The starting design is a 114-residue nanobody set against a leucine-rich repeat protein from Bacteroides acidifaciens. The structures and outcomes described here are a model's predictions, plausible but never measured.

Target sequence: MPLGIFQQCQNLTTVTLGSDCESLSDYCFDGCPLQHIYVKAVIPPVCQSNTFSGTENIFADCMLHVPVESLPIYRNHPTWKQFQHIKMSEATGI

Starting design: QVQLVESGGGLVQVGGSLRLSCVVSGSASSDARIGWYRQAPGKRREMVADIRGKDVMLYAGSVKGRFTISRDNAKKTSYLQMNNVKPEDTGVYYCRLLSDSDYWGQGTQVTVSS

Structure prediction before any mutation:
């Protein structure tokens, strides 16, 4: 296991998922200490069993930002609801 | 068999903008992972942005909200849009194709002046 791979990912704290993002592969965030996930997709991307594996404490610590029209959908989604902190995407002035 | 060429570096004033390009030639998958790195004088090379496929973009905290990574698969090019640049953004910027073989560009210098 190359140590350089983990060093390079240690700086990555924010991810943006584009509006056309339909699915997320296993381990796609492995080794990244994510603090913010901005999802632009109205329909939650399909996740695999291990999509969030390798991301220690992500559901407790990471803020999930979703489109305002999708907030109930993400909060009730079997996988995405695991995030303890789900809010609407940034609005001006807040 | 794969080559990466960065361009678009140069001198930019604090608060200004600059767009870097990375053209990938040779046999590379259109959804290959592309990372942008920078190396400031006297510091180690650090990843600042990472694009996976077309829709997953990751950023370092130090550049979040100021840099945007993107790609145009028809042109086999990744872009790093640098906005509101700061003196600490000065350095050599490299693109990297993260695949089963590891490929780097030669780098492009960005210098932020006050």

Residues are numbered sequentially along each chain, not by an antibody scheme. The binder's CDR2 runs alongside a target strand, with D55, M57 and Y59 making backbone-to-backbone hydrogen bonds to the target's G18, T16, and T13 and T14, respectively. Between them, binder V56 rests on target L17, and binder L58 on target L12, V15 and C32. The framework adds contacts around the target's Q8, N11 and Y38, while R96 of CDR3 hydrogen-bonds to that same Q8. Every swap is made in the binder, on the best design so far, called the incumbent.

Trial 1 combines D31->I, D55->Q and V56->I. In CDR1, D31 has no lasting contact; D55 lies against target D20 and C21, and V56 against target L17. The predicted effect on binding is favorable, and this design becomes the incumbent. Q55 keeps the backbone pairing and adds a hydrogen bond to the backbone of target D20, while I56 reaches beyond target L17 to L24 and C28. I31 stays out of contact. Longer reach and fuller hydrophobic packing are plausible reasons, though no swap can be credited alone.

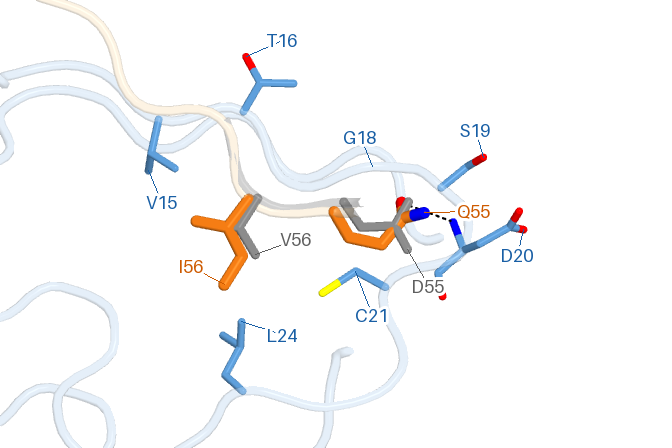
D55->Q and V56->I near target G18, D20, C21 and L24, with old side chains gray, new ones orange and target residues blue. Only one of the repeated predictions is pictured each time, with dashes for its possible hydrogen bonds; some don't hold up in repeat predictions, and the text doesn't count them.

Trial 2 makes M57->A, at a residue that both pairs with the backbone of target T16 and leans against it. The variant is predicted to bind much worse and is dropped. The model cannot place it reliably. Alanine can still make backbone hydrogen bonds, so the loss suggests that the methionine side chain helps hold the strands together.

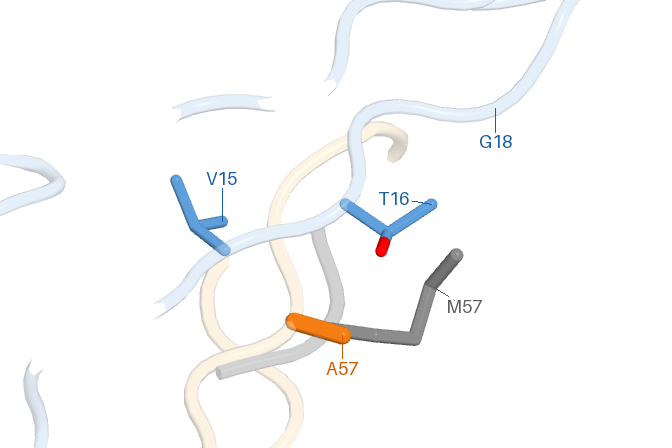
M57->A, overlaid on the incumbent's pose, beside target V15, T16 and G18.

Trial 3 brings together R52->Y, I56->V and Y59->S. R52 hydrogen-bonds to the backbone of target C28, I56 touches target L17, L24 and C28, and Y59 pairs with target T13 and T14. The binder carrying these swaps is expected to fall far short of the incumbent, which stays. No dependable binding arrangement emerges. Valine at 56 is tolerated in the starting design, which casts suspicion on the other two swaps without separating them.

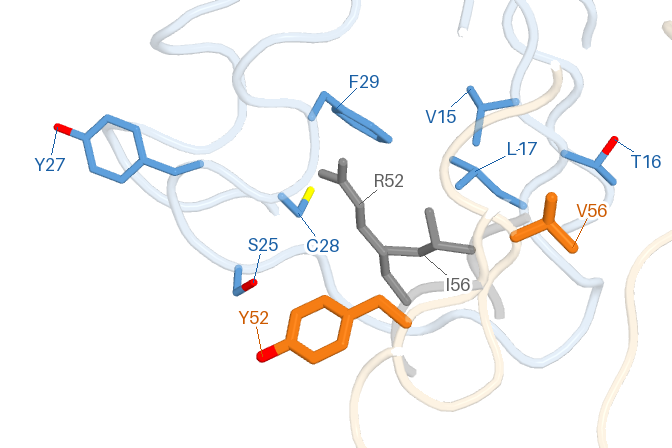
R52->Y and I56->V, overlaid on the incumbent's pose, near target L17, C28 and F29.

Trial 4 makes S99->A in CDR3, where the serine has no persistent contact with the target. Relative to the incumbent, the variant is predicted to bind worse, and it is set aside. Alanine makes no contact either, so the interface does not explain the loss.

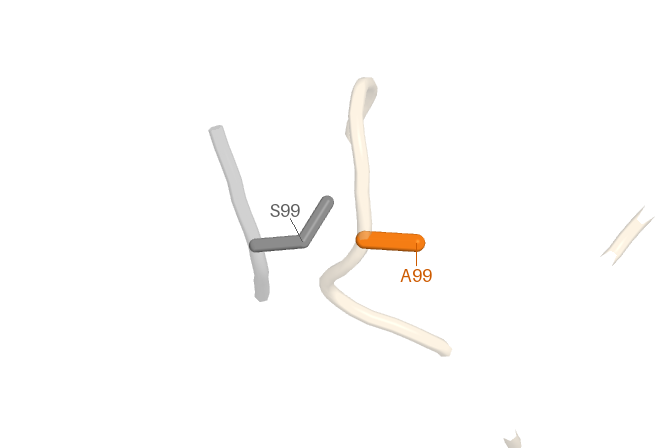
S99->A, with no target residue near enough to draw.

Trial 5 combines I56->L, L58->R and Y59->W. I56 sits on target L17, L24 and C28, L58 on target L12, V15 and C32, and Y59 along target T13 and T14. The modelled complex is much looser than the incumbent's, and the swaps are discarded. With no trustworthy pose to inspect, a charged arginine in a hydrophobic patch is one suspect, but any of the three could contribute.

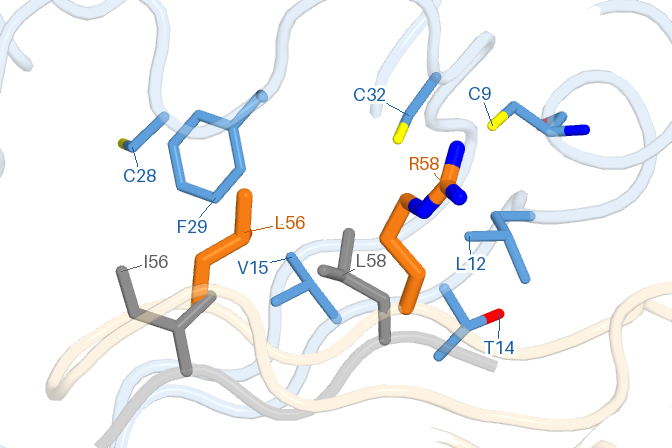
I56->L and L58->R, overlaid on the incumbent's pose, near target L12, V15, C28 and C32.

Trial 6 makes L58->I alone, at the leucine touching target L12, V15 and C32. The computed verdict on binding is strongly unfavorable, so leucine stays. The variant finds no convincing position on the target. Isoleucine is as large and about as hydrophobic as leucine but branches closer to the backbone, which suggests that this patch is sensitive to shape.

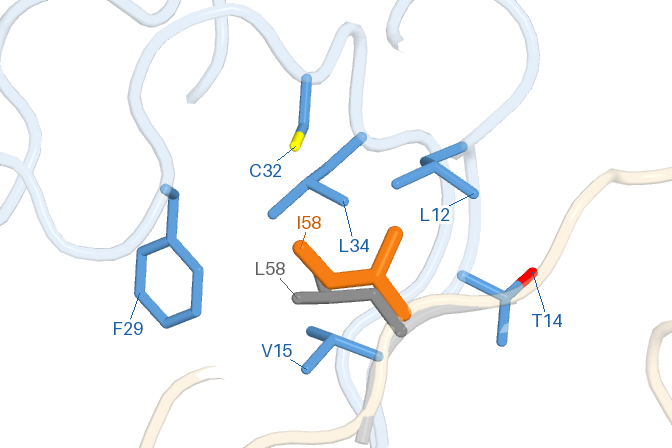
L58->I, overlaid on the incumbent's pose, among target L12, V15, F29 and C32.

Trial 7 makes Q55->K. The glutamine lies against target G18, D20 and C21 and hydrogen-bonds to the backbones of the first two. The predicted effect on binding is a large loss, and Q55 is kept. Lysine might seem a natural partner for target D20, yet the model cannot settle on a complex. Since aspartate and glutamine are both tolerated, this loop may suit a carboxylate or amide better than a long, positively charged side chain.

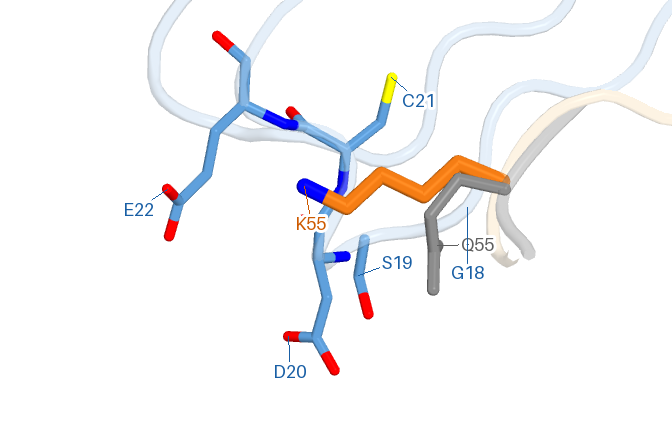
Q55->K, overlaid on the incumbent's pose, beside the target loop from G18 to E22.

Trial 8 makes R33->P in CDR1, where the arginine has no stable contact with the target. This variant is predicted to bind better and becomes the incumbent. Proline makes no lasting contact either, but the backbone of binder M47 gains a hydrogen bond to target N11. The benefit is probably indirect: proline may stiffen the end of the loop, or removing a bulky charge may let the framework settle.

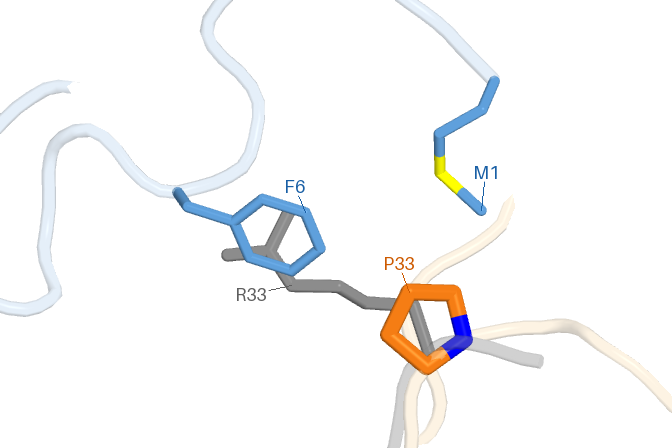
R33->P with target M1 and F6.

Trial 9 makes L58->G, at a leucine that now rests on target L12 and V15. Carrying glycine, the binder is predicted to underperform the incumbent by a wide margin, and it is dropped. Its placement is uncertain. Glycine removes the hydrophobic side chain and makes the backbone more flexible, both of which could undermine the strand pairing.

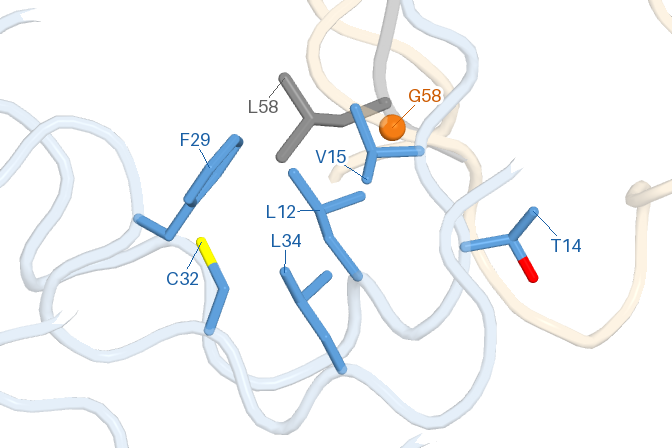
L58->G, overlaid on the incumbent's pose, near target L12, V15 and C32.

Trial 10 makes I56->L, where isoleucine now touches target L17 and L24. Relative to the incumbent, predicted binding is far worse, so I56 remains. No reliable contacts can be read from the variant. Valine and isoleucine, both tolerated here, branch at the beta carbon and favor extended strands; leucine branches farther out and may fit poorly. The apparent preference is the reverse of that at binder position 58.

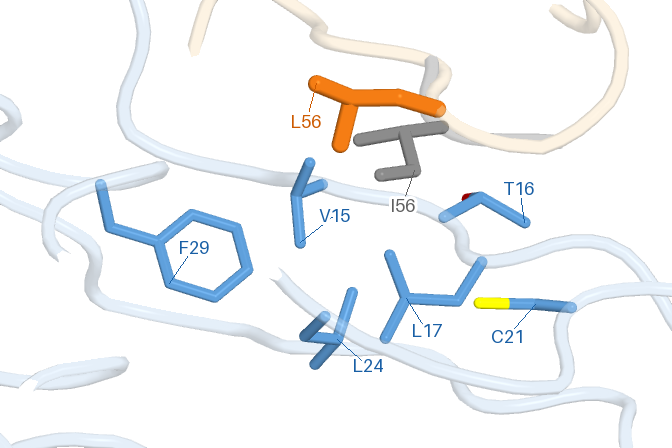
I56->L among target V15, L17, L24 and F29.

Trial 11 combines Q55->E, I56->V and M57->L. Q55 engages target G18, D20 and C21, I56 meets target L17 and L24, and M57 lies along target T16. The complex is expected to be much looser than the incumbent's, and none of the swaps is kept. The model offers no clear pose. Glutamate could be repelled by target D20, although aspartate is tolerated at the start, and reduced packing at 56 and 57 could matter as much.

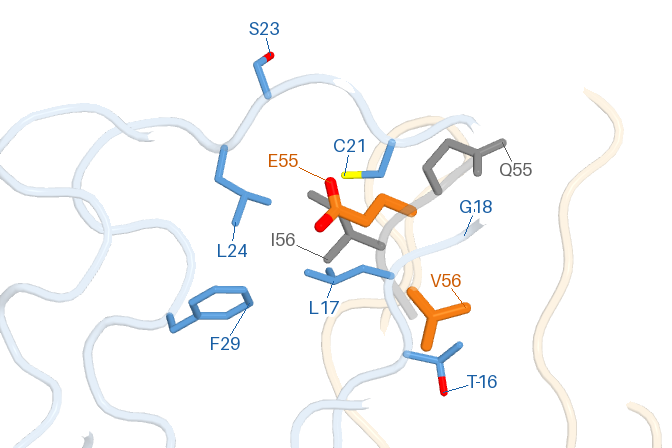
Q55->E and I56->V, overlaid on the incumbent's pose, near target L17, G18, C21 and L24.

Trial 12 makes L98->S in CDR3, where leucine leans on target I5. The computed verdict on binding is favorable, and the serine joins the incumbent. S98 has no lasting contact, while binder Q55 gains a hydrogen bond to the backbone of target C21. Giving up a peripheral hydrophobic contact may let CDR2 seat itself better.

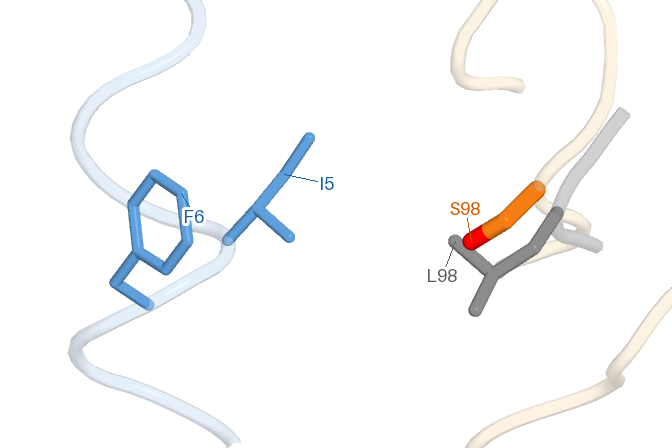
L98->S beside target I5 and F6.

Trial 13 combines K54->F, R96->K and S101->G. Of the old residues, only R96 steadily engages the target, through its hydrogen bond to target Q8. The predicted effect on binding is neutral, and the incumbent stands. K96 preserves that bond, F54 and G101 stay out of contact, and binder Q55 loses its bond to the backbone of target C21. These positions appear tolerant, although opposing effects could cancel.

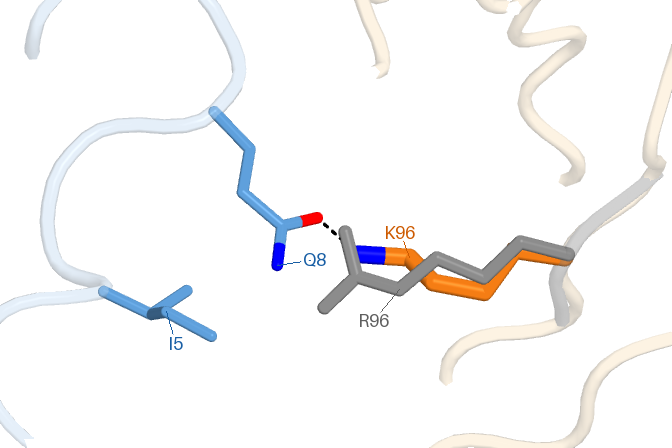
R96->K near target I5 and Q8.

Trial 14 makes R96->G, again at the arginine that bonds to target Q8. The variant is predicted to bind about as well and is not adopted. Glycine loses the contact altogether, so that hydrogen bond seems to be worth little, perhaps because water can satisfy the glutamine equally well.

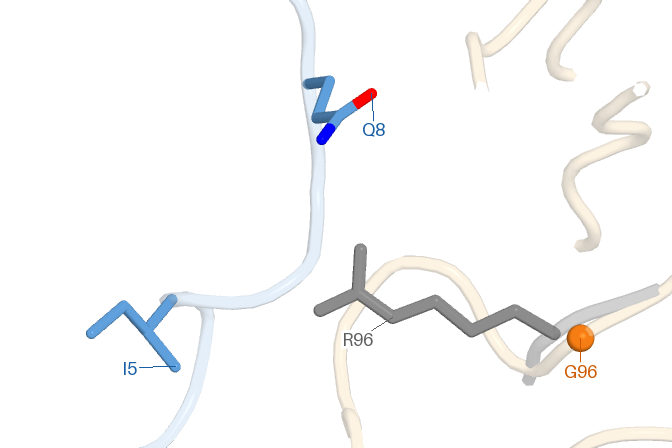
R96->G near target I5 and Q8.

Trial 15 makes D100->S at a CDR3 position with no regular target contact. With this swap the binder roughly matches the incumbent in predicted binding, and D100 stays. Serine is also out of contact, so the negative charge here probably matters little.

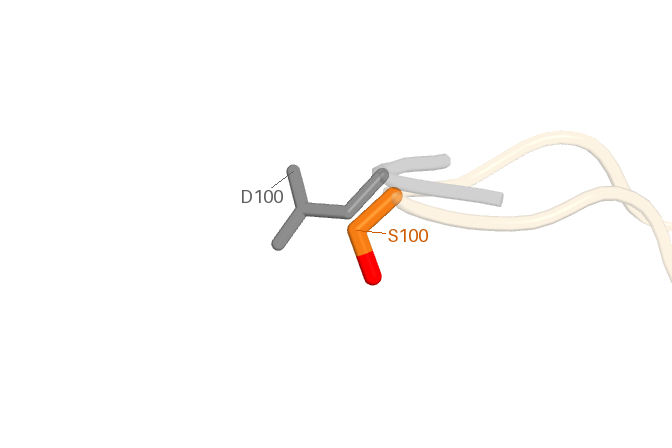
D100->S, with no target residue close enough to show.

Trial 16 brings together R52->K, L58->M and D102->T. R52 bonds to the backbone of target C28, L58 rests on target L12 and V15, and D102 only grazes target I5. Relative to the incumbent, the trio is predicted to bind far worse and is rejected. The model finds no credible arrangement. The other losses at 58 make methionine a suspect, but lysine may also fail to reproduce the arginine's bond.

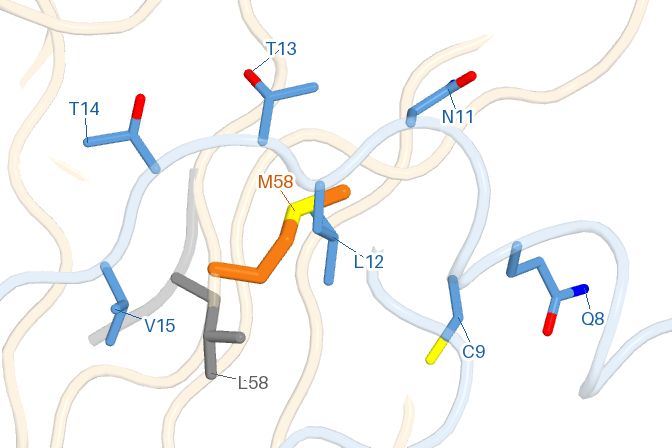
L58->M, overlaid on the incumbent's pose, near target C9, L12 and V15.

Trial 17 makes D102->F, at the CDR3 aspartate that brushes target I5. The modelled complex is looser than the incumbent's, so aspartate stays. F102 spreads over target P2, G4 and I5, and binder S98 now touches I5 too, but binder Q55 loses its bond to the backbone of target C21. That bond also disappears in trial 13 without evident cost, so it is unlikely to be the whole reason. Packing against the target's N-terminal end may pull the binder away from its preferred seat.

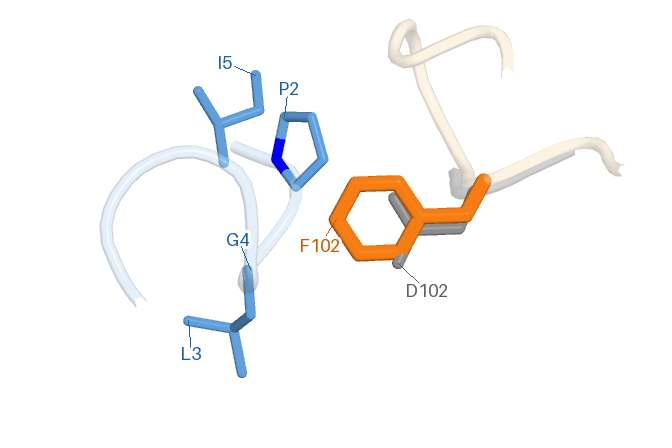
D102->F beside target P2, L3, G4 and I5.

Trial 18 makes Y59->E, at the tyrosine whose backbone pairs with target T13 and T14. The computed verdict on binding is strongly unfavorable, and tyrosine is retained. The variant cannot be placed with confidence. Backbone bonds alone do not explain a side-chain preference; the aromatic ring may support the binder's strand in a way that glutamate cannot.

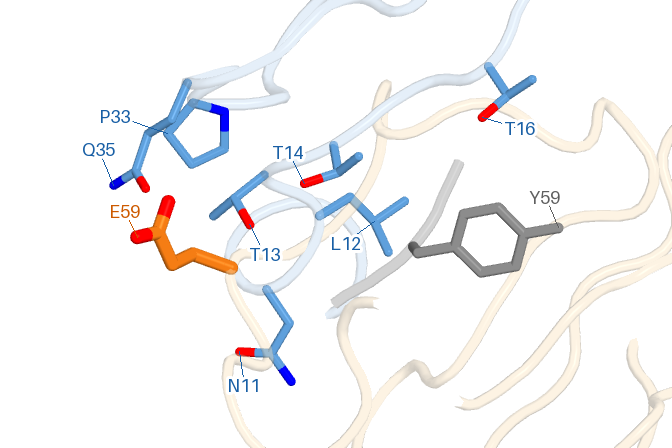
Y59->E, overlaid on the incumbent's pose, near target N11, T13 and T14.

The best design overall is the incumbent from trial 12, carrying D31->I, R33->P, D55->Q, V56->I and L98->S. It is predicted to bind far better than the starting design, with moderate confidence in the modelled interface.

Final design: QVQLVESGGGLVQVGGSLRLSCVVSGSASSIAPIGWYRQAPGKRREMVADIRGKQIMLYAGSVKGRFTISRDNAKKTSYLQMNNVKPEDTGVYYCRLSSDSDYWGQGTQVTVSS

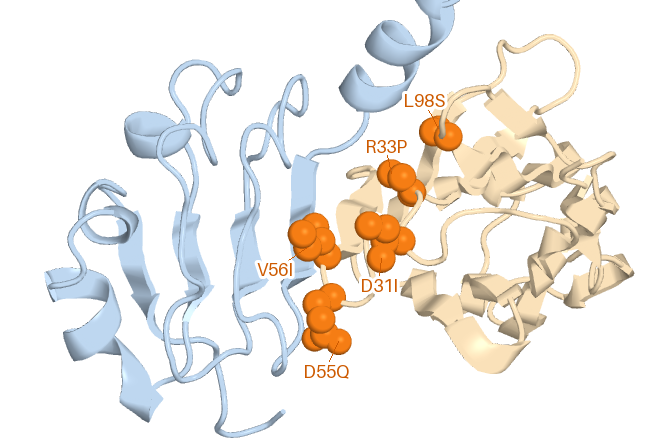
The whole final complex, with the target pale blue, the binder pale orange and the side chains that differ from the start as orange spheres.

The predictions favor a binder whose CDR2, from 55 to 59, pairs backbone to backbone with the target between T13 and G18. At 55 they favor a polar residue such as glutamine, which reaches the backbone of target D20 and C21. Position 56 suits a beta-branched hydrophobic residue against target L17 and L24, 57 suits methionine over target T16, 58 suits leucine on target L12 and V15, and 59 is best left as tyrosine. Binder R52 is prudent to keep, though it is never changed alone. The binder's framework residues Y37, E46, M47, A60, G61 and K64 add contacts whose importance is untested.

Outside CDR2, the predictions favor proline at 33 and serine at 98 and 99, and are largely indifferent to the swaps tried at 96 and 100. They disfavor lysine at 55, alanine at 57, glycine at 58, glutamate at 59, and even an exchange of leucine and isoleucine at 56 or 58. They also disfavor hydrophobic bulk at 98 or 102, where added contact with target I5 comes with weaker predicted binding.